A nanobody against bacterial phosphoribosyl-ATP pyrophosphatase

The target, phosphoribosyl-ATP pyrophosphatase, had this sequence: MSDVLKQLEAVLEERKNADPDSSYVASLHSKGLETILKKVGEEATETVIAAVGGDDGQIVYETADLWFHTMVMLSHKGISHEAVLSELERRFGLSGIEEKASRKG

The starting nanobody had this one: QVQLQESGGGLVQAGGSLRLSCAASGSDHEFNIMGWYRQAPGKQREFVAISLEDRIRYAGSVKGRFTISRDNAKNTVYLQMNSLEPEDTAVYYCNVERYVVQYWGQGTQVTVSA

The predicted pose of the binder on its target:
Amino acid sequence: MSDVLKQLEAVLEERKNADPDSSYVASLHSKGLETILKKVGEEATETVIAAVGGDDGQIVYETADLWFHTMVMLSHKGISHEAVLSELERRFGLSGIEEKASRKG
Amino acid sequence: QVQLQESGGGLVQAGGSLRLSCAASGSDHEFNIMGWYRQAPGKQREFVAISLEDRIRYAGSVKGRFTISRDNAKNTVYLQMNSLEPEDTAVYYCNVERYVVQYWGQGTQVTVSA
């Protein structure tokens, strides 16, 4: 599960240099930061709307859309998603936090 | 899980018109990109027309003759081809993308006789 963000980041980096006429990610980078930030704001709004409506499936989809575009923003600025995870760890004081609880089951 | 169903290809005389359709099923959400590519015998696949969210782009060779449109409620993209020329003869492929995942149709043959 933690590997999905790492895998997504790798794909986003690869697509950064693709043909902007045939790759959504490449088109966002080609249009520039302002366009990417507009998408982030739009998806944040859609996430709020979905959460108010109470449809769990739509909340998940819109949250995923928001995360996706924030990762495109990070990629555009040359920032790894790992930097965000490290900041969250720092706020909890949980350096060295366990990352596997999967031995059950 | 996404399935693309293309239709509307066929044989037509030069100067004629065809309308291609491609319906996507198996997705609850809209695609970022819907578009058309073509491949003539012995040639590389080439871009024809693309609808990328809020913009539309055409290959220079079809501009003014072809019109792309989409119906997001039906997840369907169309290509209206007017003033067809023998050089337009190719297999036409539907292409859609959501985020980083692309899907391709099986292709539909368009043949333009002189």

The site combined a target loop, Pro20 to Ser23, with helical residues including Val11, Arg15, Tyr24, Tyr61, Asp65 and Phe68. At the start, the binder's CDR1 lay against target Ser23, Tyr24 and Tyr61, its CDR2 reached the loop and Tyr24, and its CDR3 met Val11, Arg15, Asp65 and Phe68. Numbering ran sequentially along each chain, without an antibody scheme.

All structures and binding effects here were model predictions, and experiments might show something different. Each variant was made from, and compared with, the best design up to that point, called the parent sequence.

1. The CDR1 swaps H29F and N32I were together predicted to bind worse. In the parent sequence, binder His29 had rested against target Tyr61, and binder Asn32 against target Tyr24. Hydrophobic side chains might seem natural partners for those rings, but the variant could not be placed reliably on the target, so there were no new contacts to explain the result.

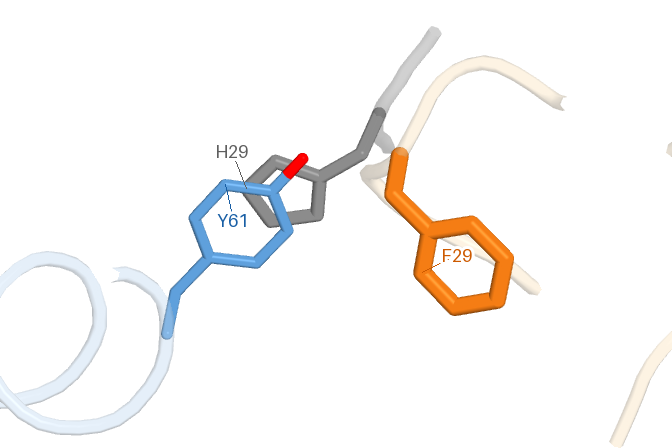
H29F is shown beside target Tyr61, with the old side chain gray, the new one orange and target residues blue, as in all the close-ups. Each close-up shows one of several predicted models, with close polar atoms joined by dashes; the text goes by what most predictions agree on, which may be fewer bonds.

2. I33V in CDR1 with R55K in CDR2 was predicted to bind better. Binder Ile33 had lain against target Ser23 and Tyr24, whereas the smaller valine only grazed Ser22 and Tyr24. Binder Arg55 had hydrogen-bonded to the backbone of target Pro20 but sat near the like charge of target Lys31; the lysine did neither. Binder Ile50 gained contact with target Ser22, while binder Glu53 and Gln102 lost hydrogen bonds. Relief of repulsion may have helped, though neither swap was isolated. This became the parent sequence.

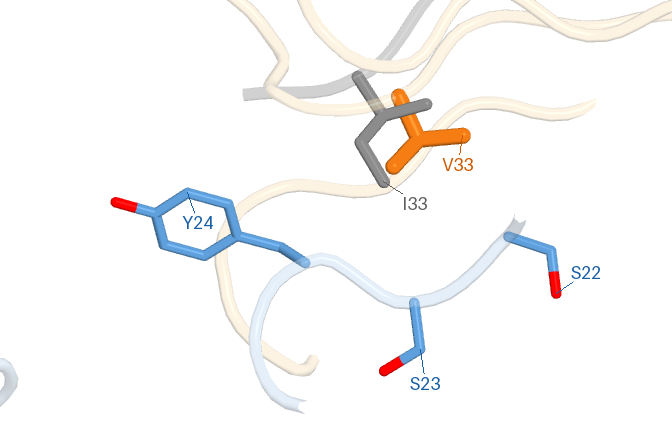
I33V is shown with target Ser22, Ser23 and Tyr24.

3. Combining N32Y and V33I was predicted to be harmful. Binder Tyr32 kept the contact with target Tyr24 and added a hydrogen bond to target Asp65, and the restored Ile33 again met target Ser23 and Tyr24. However, binder Ile50 and Leu52 lost their contacts with target Ser22 and Ser27. The extra bulk in CDR1 may have gained its contacts at the expense of CDR2.

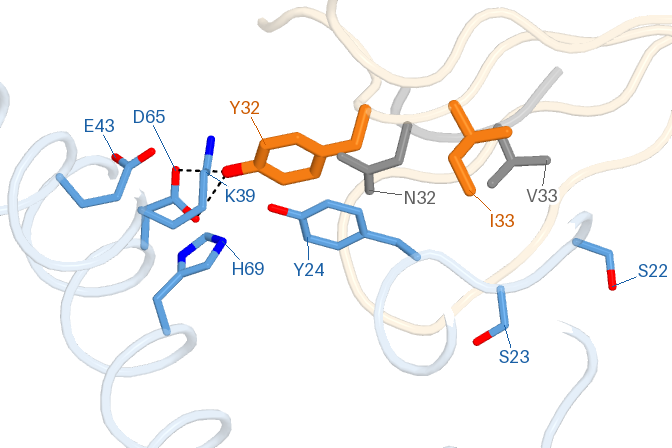
N32Y and V33I are shown among target Ser22, Ser23, Tyr24, Lys39, Glu43, Asp65 and His69.

4. E97G, alone in CDR3, was predicted to bind far worse. Binder Glu97 had formed a salt bridge with target Arg15 and a hydrogen bond to the backbone of target Tyr24. Glycine has no side chain to do either job, and no dependable binding position emerged. The glutamate's carboxylate appeared to be an anchor for the interface.

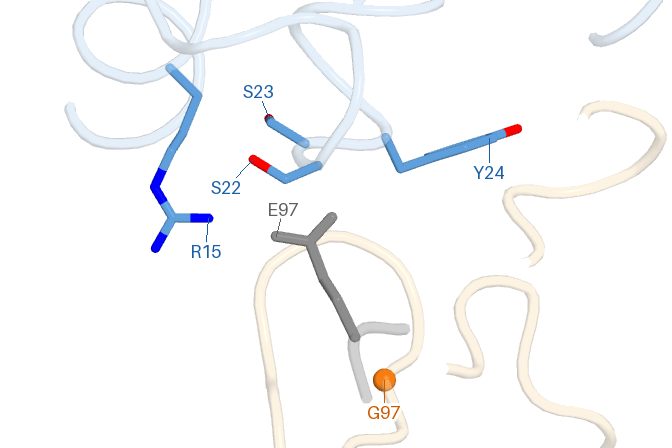
E97G is shown with target Arg15, Ser22, Ser23 and Tyr24.

5. The variant carrying V33I, I50L and Y99T was predicted to bind worse. Binder Tyr99, in CDR3, had fitted against target Tyr24, Asp65, Phe68 and His69 and hydrogen-bonded to Asp65. The short threonine reached only Phe68. Binder Leu50 still met target Ser22, and Ile33 met target Ser23. Losing the tyrosine's ring and hydroxyl was a plausible cause, although the other swaps could have contributed.

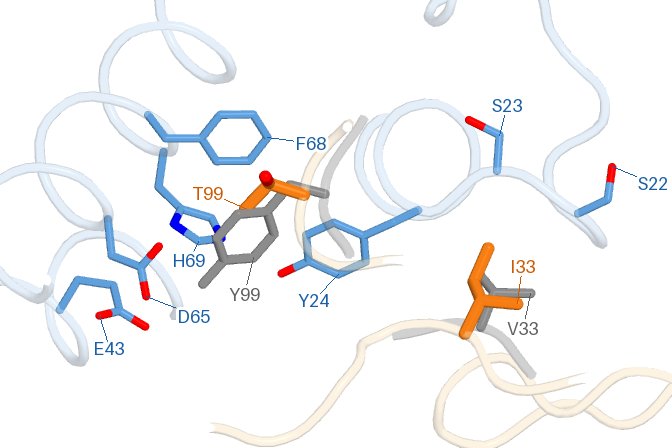
Y99T and V33I are shown with target Ser22, Ser23, Tyr24, Glu43, Asp65, Phe68 and His69.

6. N32H in CDR1 and R57N in CDR2 were jointly predicted to be helpful. Binder His32 lay against target Tyr24, as the asparagine had, and binder Glu53 now did too. Binder Asn57 only brushed target Asp21, giving up the arginine's salt bridge, and binder Arg98 lost a hydrogen bond to target Tyr61. A compact ring may have suited the surface of Tyr24, but the credit could not be divided. Both swaps entered the parent sequence.

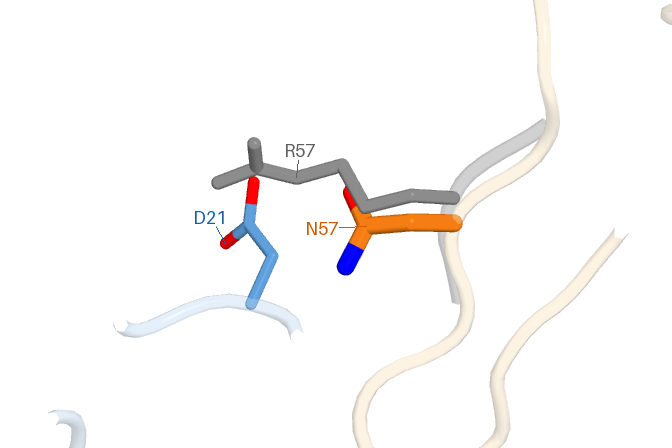
R57N is shown next to target Asp21.

7. N57K with Q102E was predicted to be harmless, leaving binding about the same. Binder Lys57 reached target Asp21 and restored a salt bridge there, while binder position 102, in CDR3, had no lasting contact as either glutamine or glutamate. The new charge pair brought no evident net gain, and the parent sequence stayed.

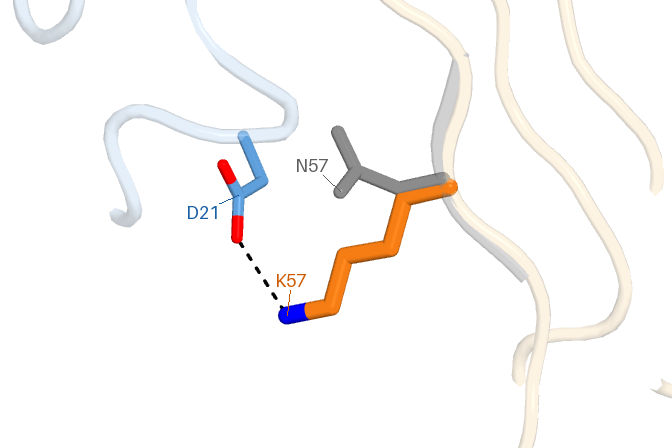
N57K is shown facing target Asp21.

8. Predicted binding was essentially unchanged by D54E in CDR2. Neither the binder's aspartate nor the longer glutamate engaged the target, though neighboring Glu53 lost its contact with target Tyr24. Keeping the same charge at a position outside the interface seemed to matter little, and the swap was not kept.

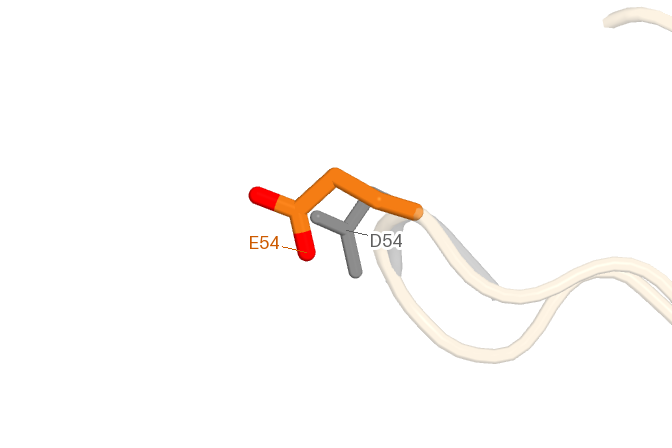
D54E is shown with no target residue near enough to draw.

9. I50P together with Y99R was predicted to bind far worse. Binder Pro50 touched target Asp21, where isoleucine had met Ser22. Binder Arg99 stayed against target Phe68 and formed a salt bridge with target Asp65, replacing the tyrosine's hydrogen bonds to Tyr61 and Asp65. Binder Arg98 also bonded to those two target residues, while Glu53 left target Tyr24. The added salt bridges evidently did not compensate: proline may have strained the start of CDR2, or the aromatic ring may have been missed.

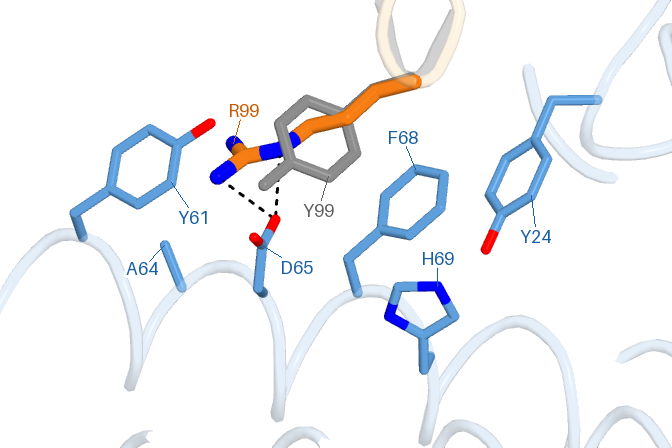
Y99R is shown with target Tyr24, Tyr61, Ala64, Asp65, Phe68 and His69.

10. On its own, N57K was predicted to bind about as well as the parent sequence, and was not adopted. The binder's lysine again turned a glancing contact with target Asp21 into a salt bridge. Such pairs can be worth little on a protein surface, where water already stabilizes both charges, which may explain this result.

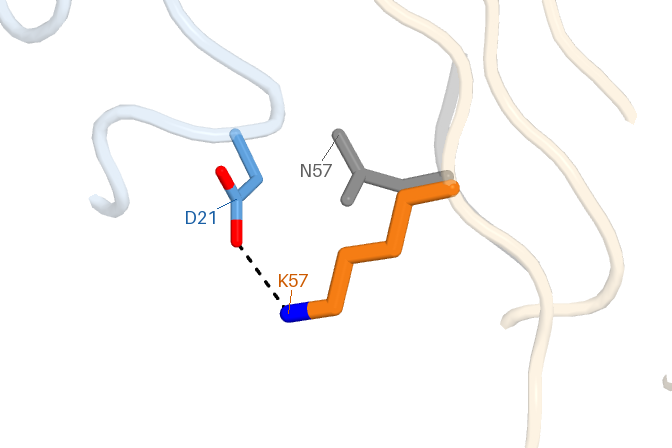
N57K is shown beside target Asp21.

11. The CDR1 swap E30P was predicted to be harmless. Neither glutamate nor proline at binder position 30 held any contact with the target. The loop apparently tolerated losing a charge and gaining a more rigid backbone, but with no predicted gain the parent sequence remained.

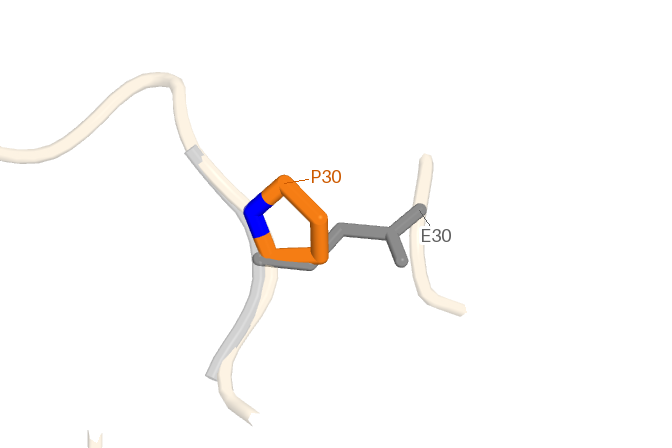
E30P is shown without target residues, since none lay close enough.

12. Pairing K55R with E97W was predicted to be very harmful. In the parent sequence, binder Lys55 had by now formed a salt bridge with target Asp21, and Glu97 still held target Arg15 and the Tyr24 backbone. The variant found no reliable placement. Tryptophan is bulky and uncharged, so the result fitted a need for glutamate at 97, although K55R may have shared the blame.

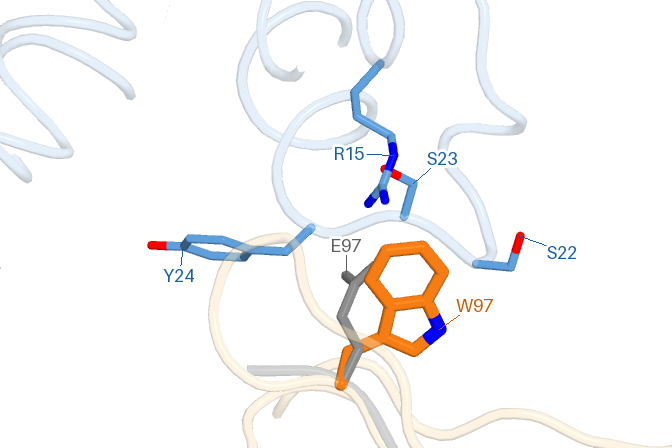
E97W is shown with target Arg15, Ser22, Ser23 and Tyr24, the variant having been laid onto the earlier design's pose.

13. With R98Q in CDR3, the nanobody was predicted to bind better. Binder Arg98 had paired with target Asp65 in the starting design, but in this parent sequence it had no persistent partner, and the glutamine had none either. The contacts therefore did not explain the gain, though shedding an unpaired positive charge might have helped. The swap was carried forward.

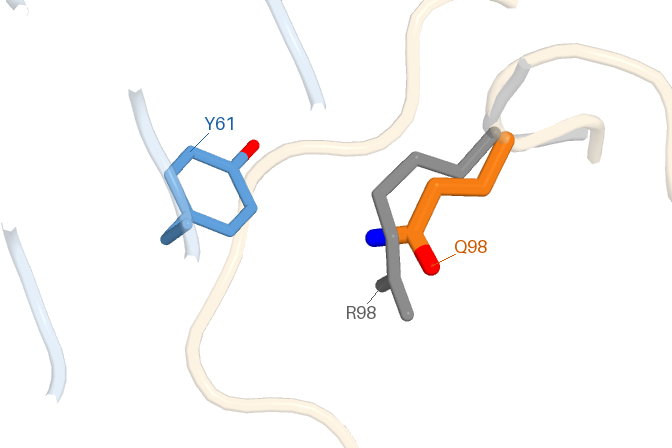
R98Q is shown near target Tyr61.

14. The combination of H29L, D54E and N57K was predicted to bind far worse. Binder His29 had leaned on target Tyr61, and the leucine lost that contact. Binder Glu54 stayed clear of the target, and Lys57 made its salt bridge with target Asp21. Since D54E and N57K had each been neutral in an earlier parent sequence, the loss at Tyr61 was a reasonable suspect, though the swaps may have interacted.

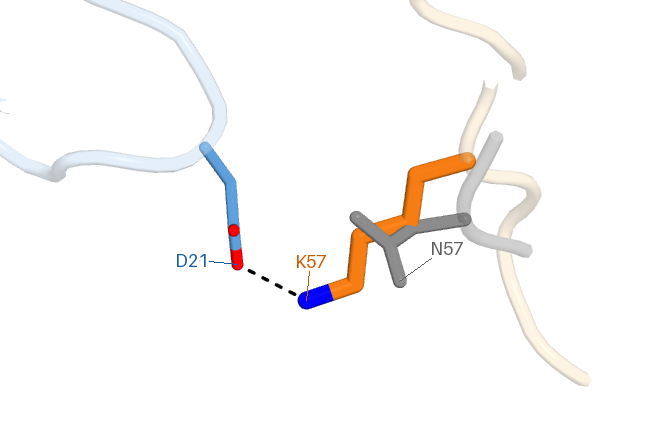
N57K is shown with target Asp21.

15. H29E, E97Q and Q102H together were predicted to be very harmful. The original binder residues had contacted target Tyr61, held target Arg15 and the Tyr24 backbone, and skimmed target Ser22, respectively. The variant's position on the target could not be established. Glutamine resembles glutamate in shape but lacks its charge, which suggested that the charge at 97 mattered, although the accompanying swaps prevented a clean test.

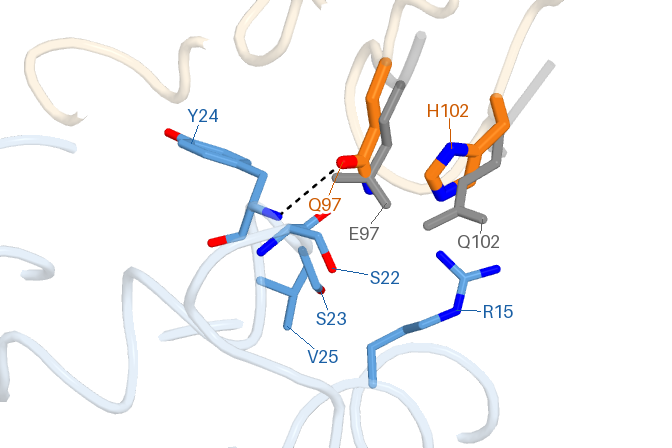
E97Q and Q102H are shown with target Arg15, Ser22, Ser23, Tyr24 and Val25.

16. The combination of H29L, E30P and D54E was predicted to bind better. Here binder Leu29 kept the histidine's contact with target Tyr61, Pro30 lightly touched the same residue, and the backbone of binder Asp28 gained a hydrogen bond to it. Binder Glu54 remained unengaged, and Glu53 lost a salt bridge with target Lys39. Unlike variant 14, this one had Pro30 and kept Asn57. Proline, neutral alone, may have shaped CDR1 so that leucine could rest on the ring. All three swaps joined the parent sequence.

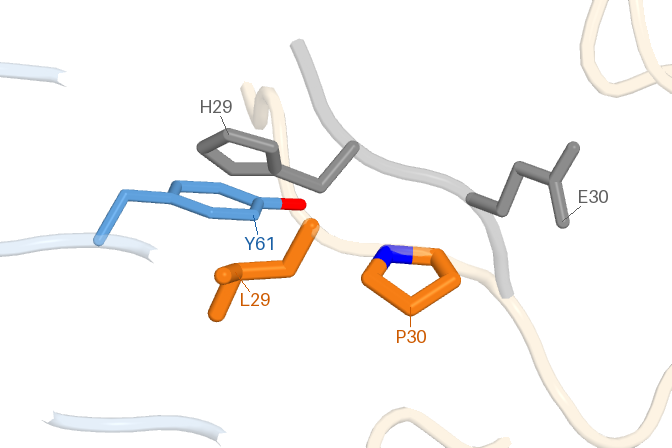
H29L and E30P are shown beside target Tyr61.

17. The CDR2 swaps I50F and L52M were predicted to bind worse. Binder Phe50 met target Ser22 as isoleucine had, while Met52 kept the leucine's contacts with target Ser22 and Ser27 but lost Ser23. New contacts formed from binder Val33, Tyr37 and Phe47 to target Tyr24, Ser22 and Asp21, respectively, without a net benefit. These small target serines may have fitted better against the compact, branched originals.

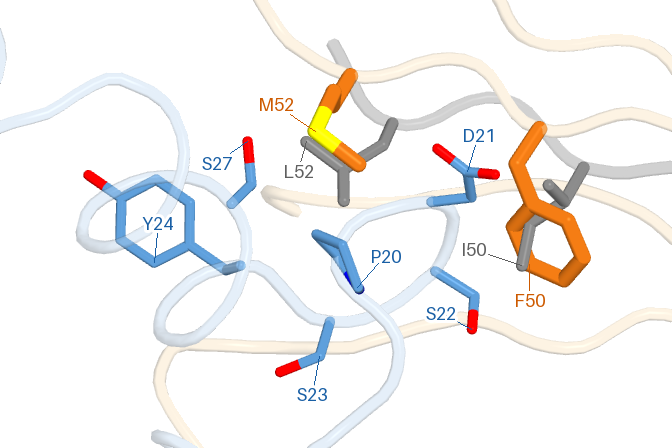
L52M and I50F are shown with target Pro20, Asp21, Ser22, Ser23, Tyr24 and Ser27.

18. Alone, L52W was predicted to bind far worse. Binder Leu52 had sat against target Ser22, Ser23 and Ser27; tryptophan instead lay along Tyr24, Ser27, Leu28 and Lys31. Binder Ile50 shifted from target Ser22 to Asp21, and Lys55 lost its salt bridge with Asp21. Binder Val33 gained contact with target Tyr24 and Glu53 paired with target Lys39, but the large ring seemed to have disturbed CDR2's fit against the target loop.

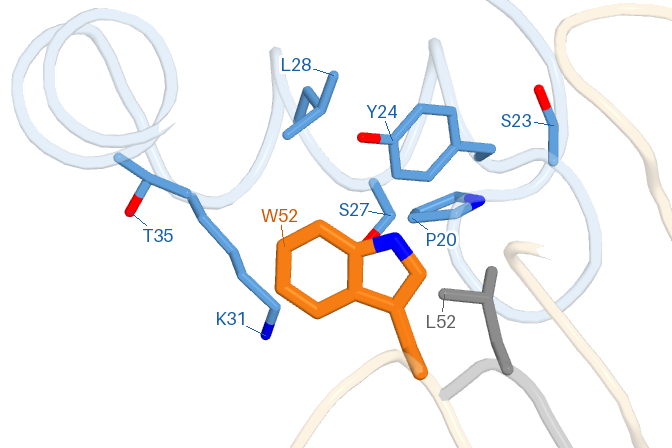
L52W is shown with target Pro20, Ser23, Tyr24, Ser27, Leu28, Lys31 and Thr35.

The best design overall was variant 16, which carried H29L, E30P, N32H, I33V, D54E, R55K, R57N and R98Q. It was predicted to bind far better than the starting nanobody, and its interface was modelled with confidence.

Its sequence was: QVQLQESGGGLVQAGGSLRLSCAASGSDLPFHVMGWYRQAPGKQREFVAISLEEKINYAGSVKGRFTISRDNAKNTVYLQMNSLEPEDTAVYYCNVEQYVVQYWGQGTQVTVSA

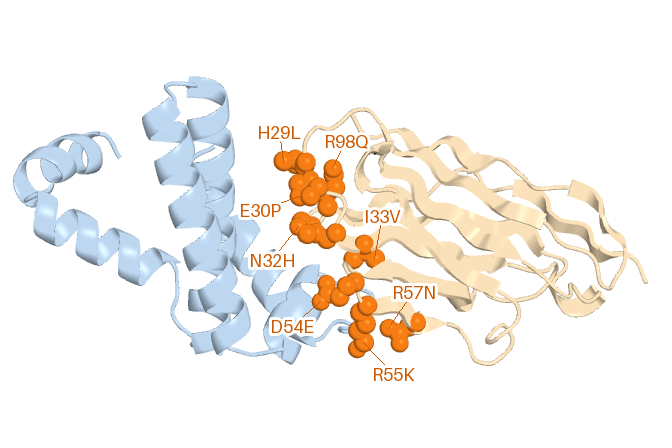
The whole final complex is shown with the target pale blue, the binder pale orange and the side chains that differ from the start as orange spheres.

Above all, the predictions favored keeping the binder's CDR3 anchors. Glu97 supplied a carboxylate for target Arg15 and the Tyr24 backbone, and every variant that replaced it was predicted to bind far worse. Tyr99 offered a ring to target Phe68 and a hydroxyl to Asp65, though it was only ever replaced alongside other swaps. Val100, never varied, lay against target Val11 and Phe68.

Around target Ser22 to Ser27, the predictions favored modest side chains on the binder: Val33, Ile50 and Leu52 against the serines, and His32 against Tyr24. At target Tyr61, they favored binder Leu29 in the company of Pro30. Binder Lys55 paired with target Asp21, and neutral residues served well at binder positions 57 and 98. They argued against removing the acid at 97, putting a bulky ring at 52, or expecting an extra salt bridge or hydrogen bond to improve binding by itself.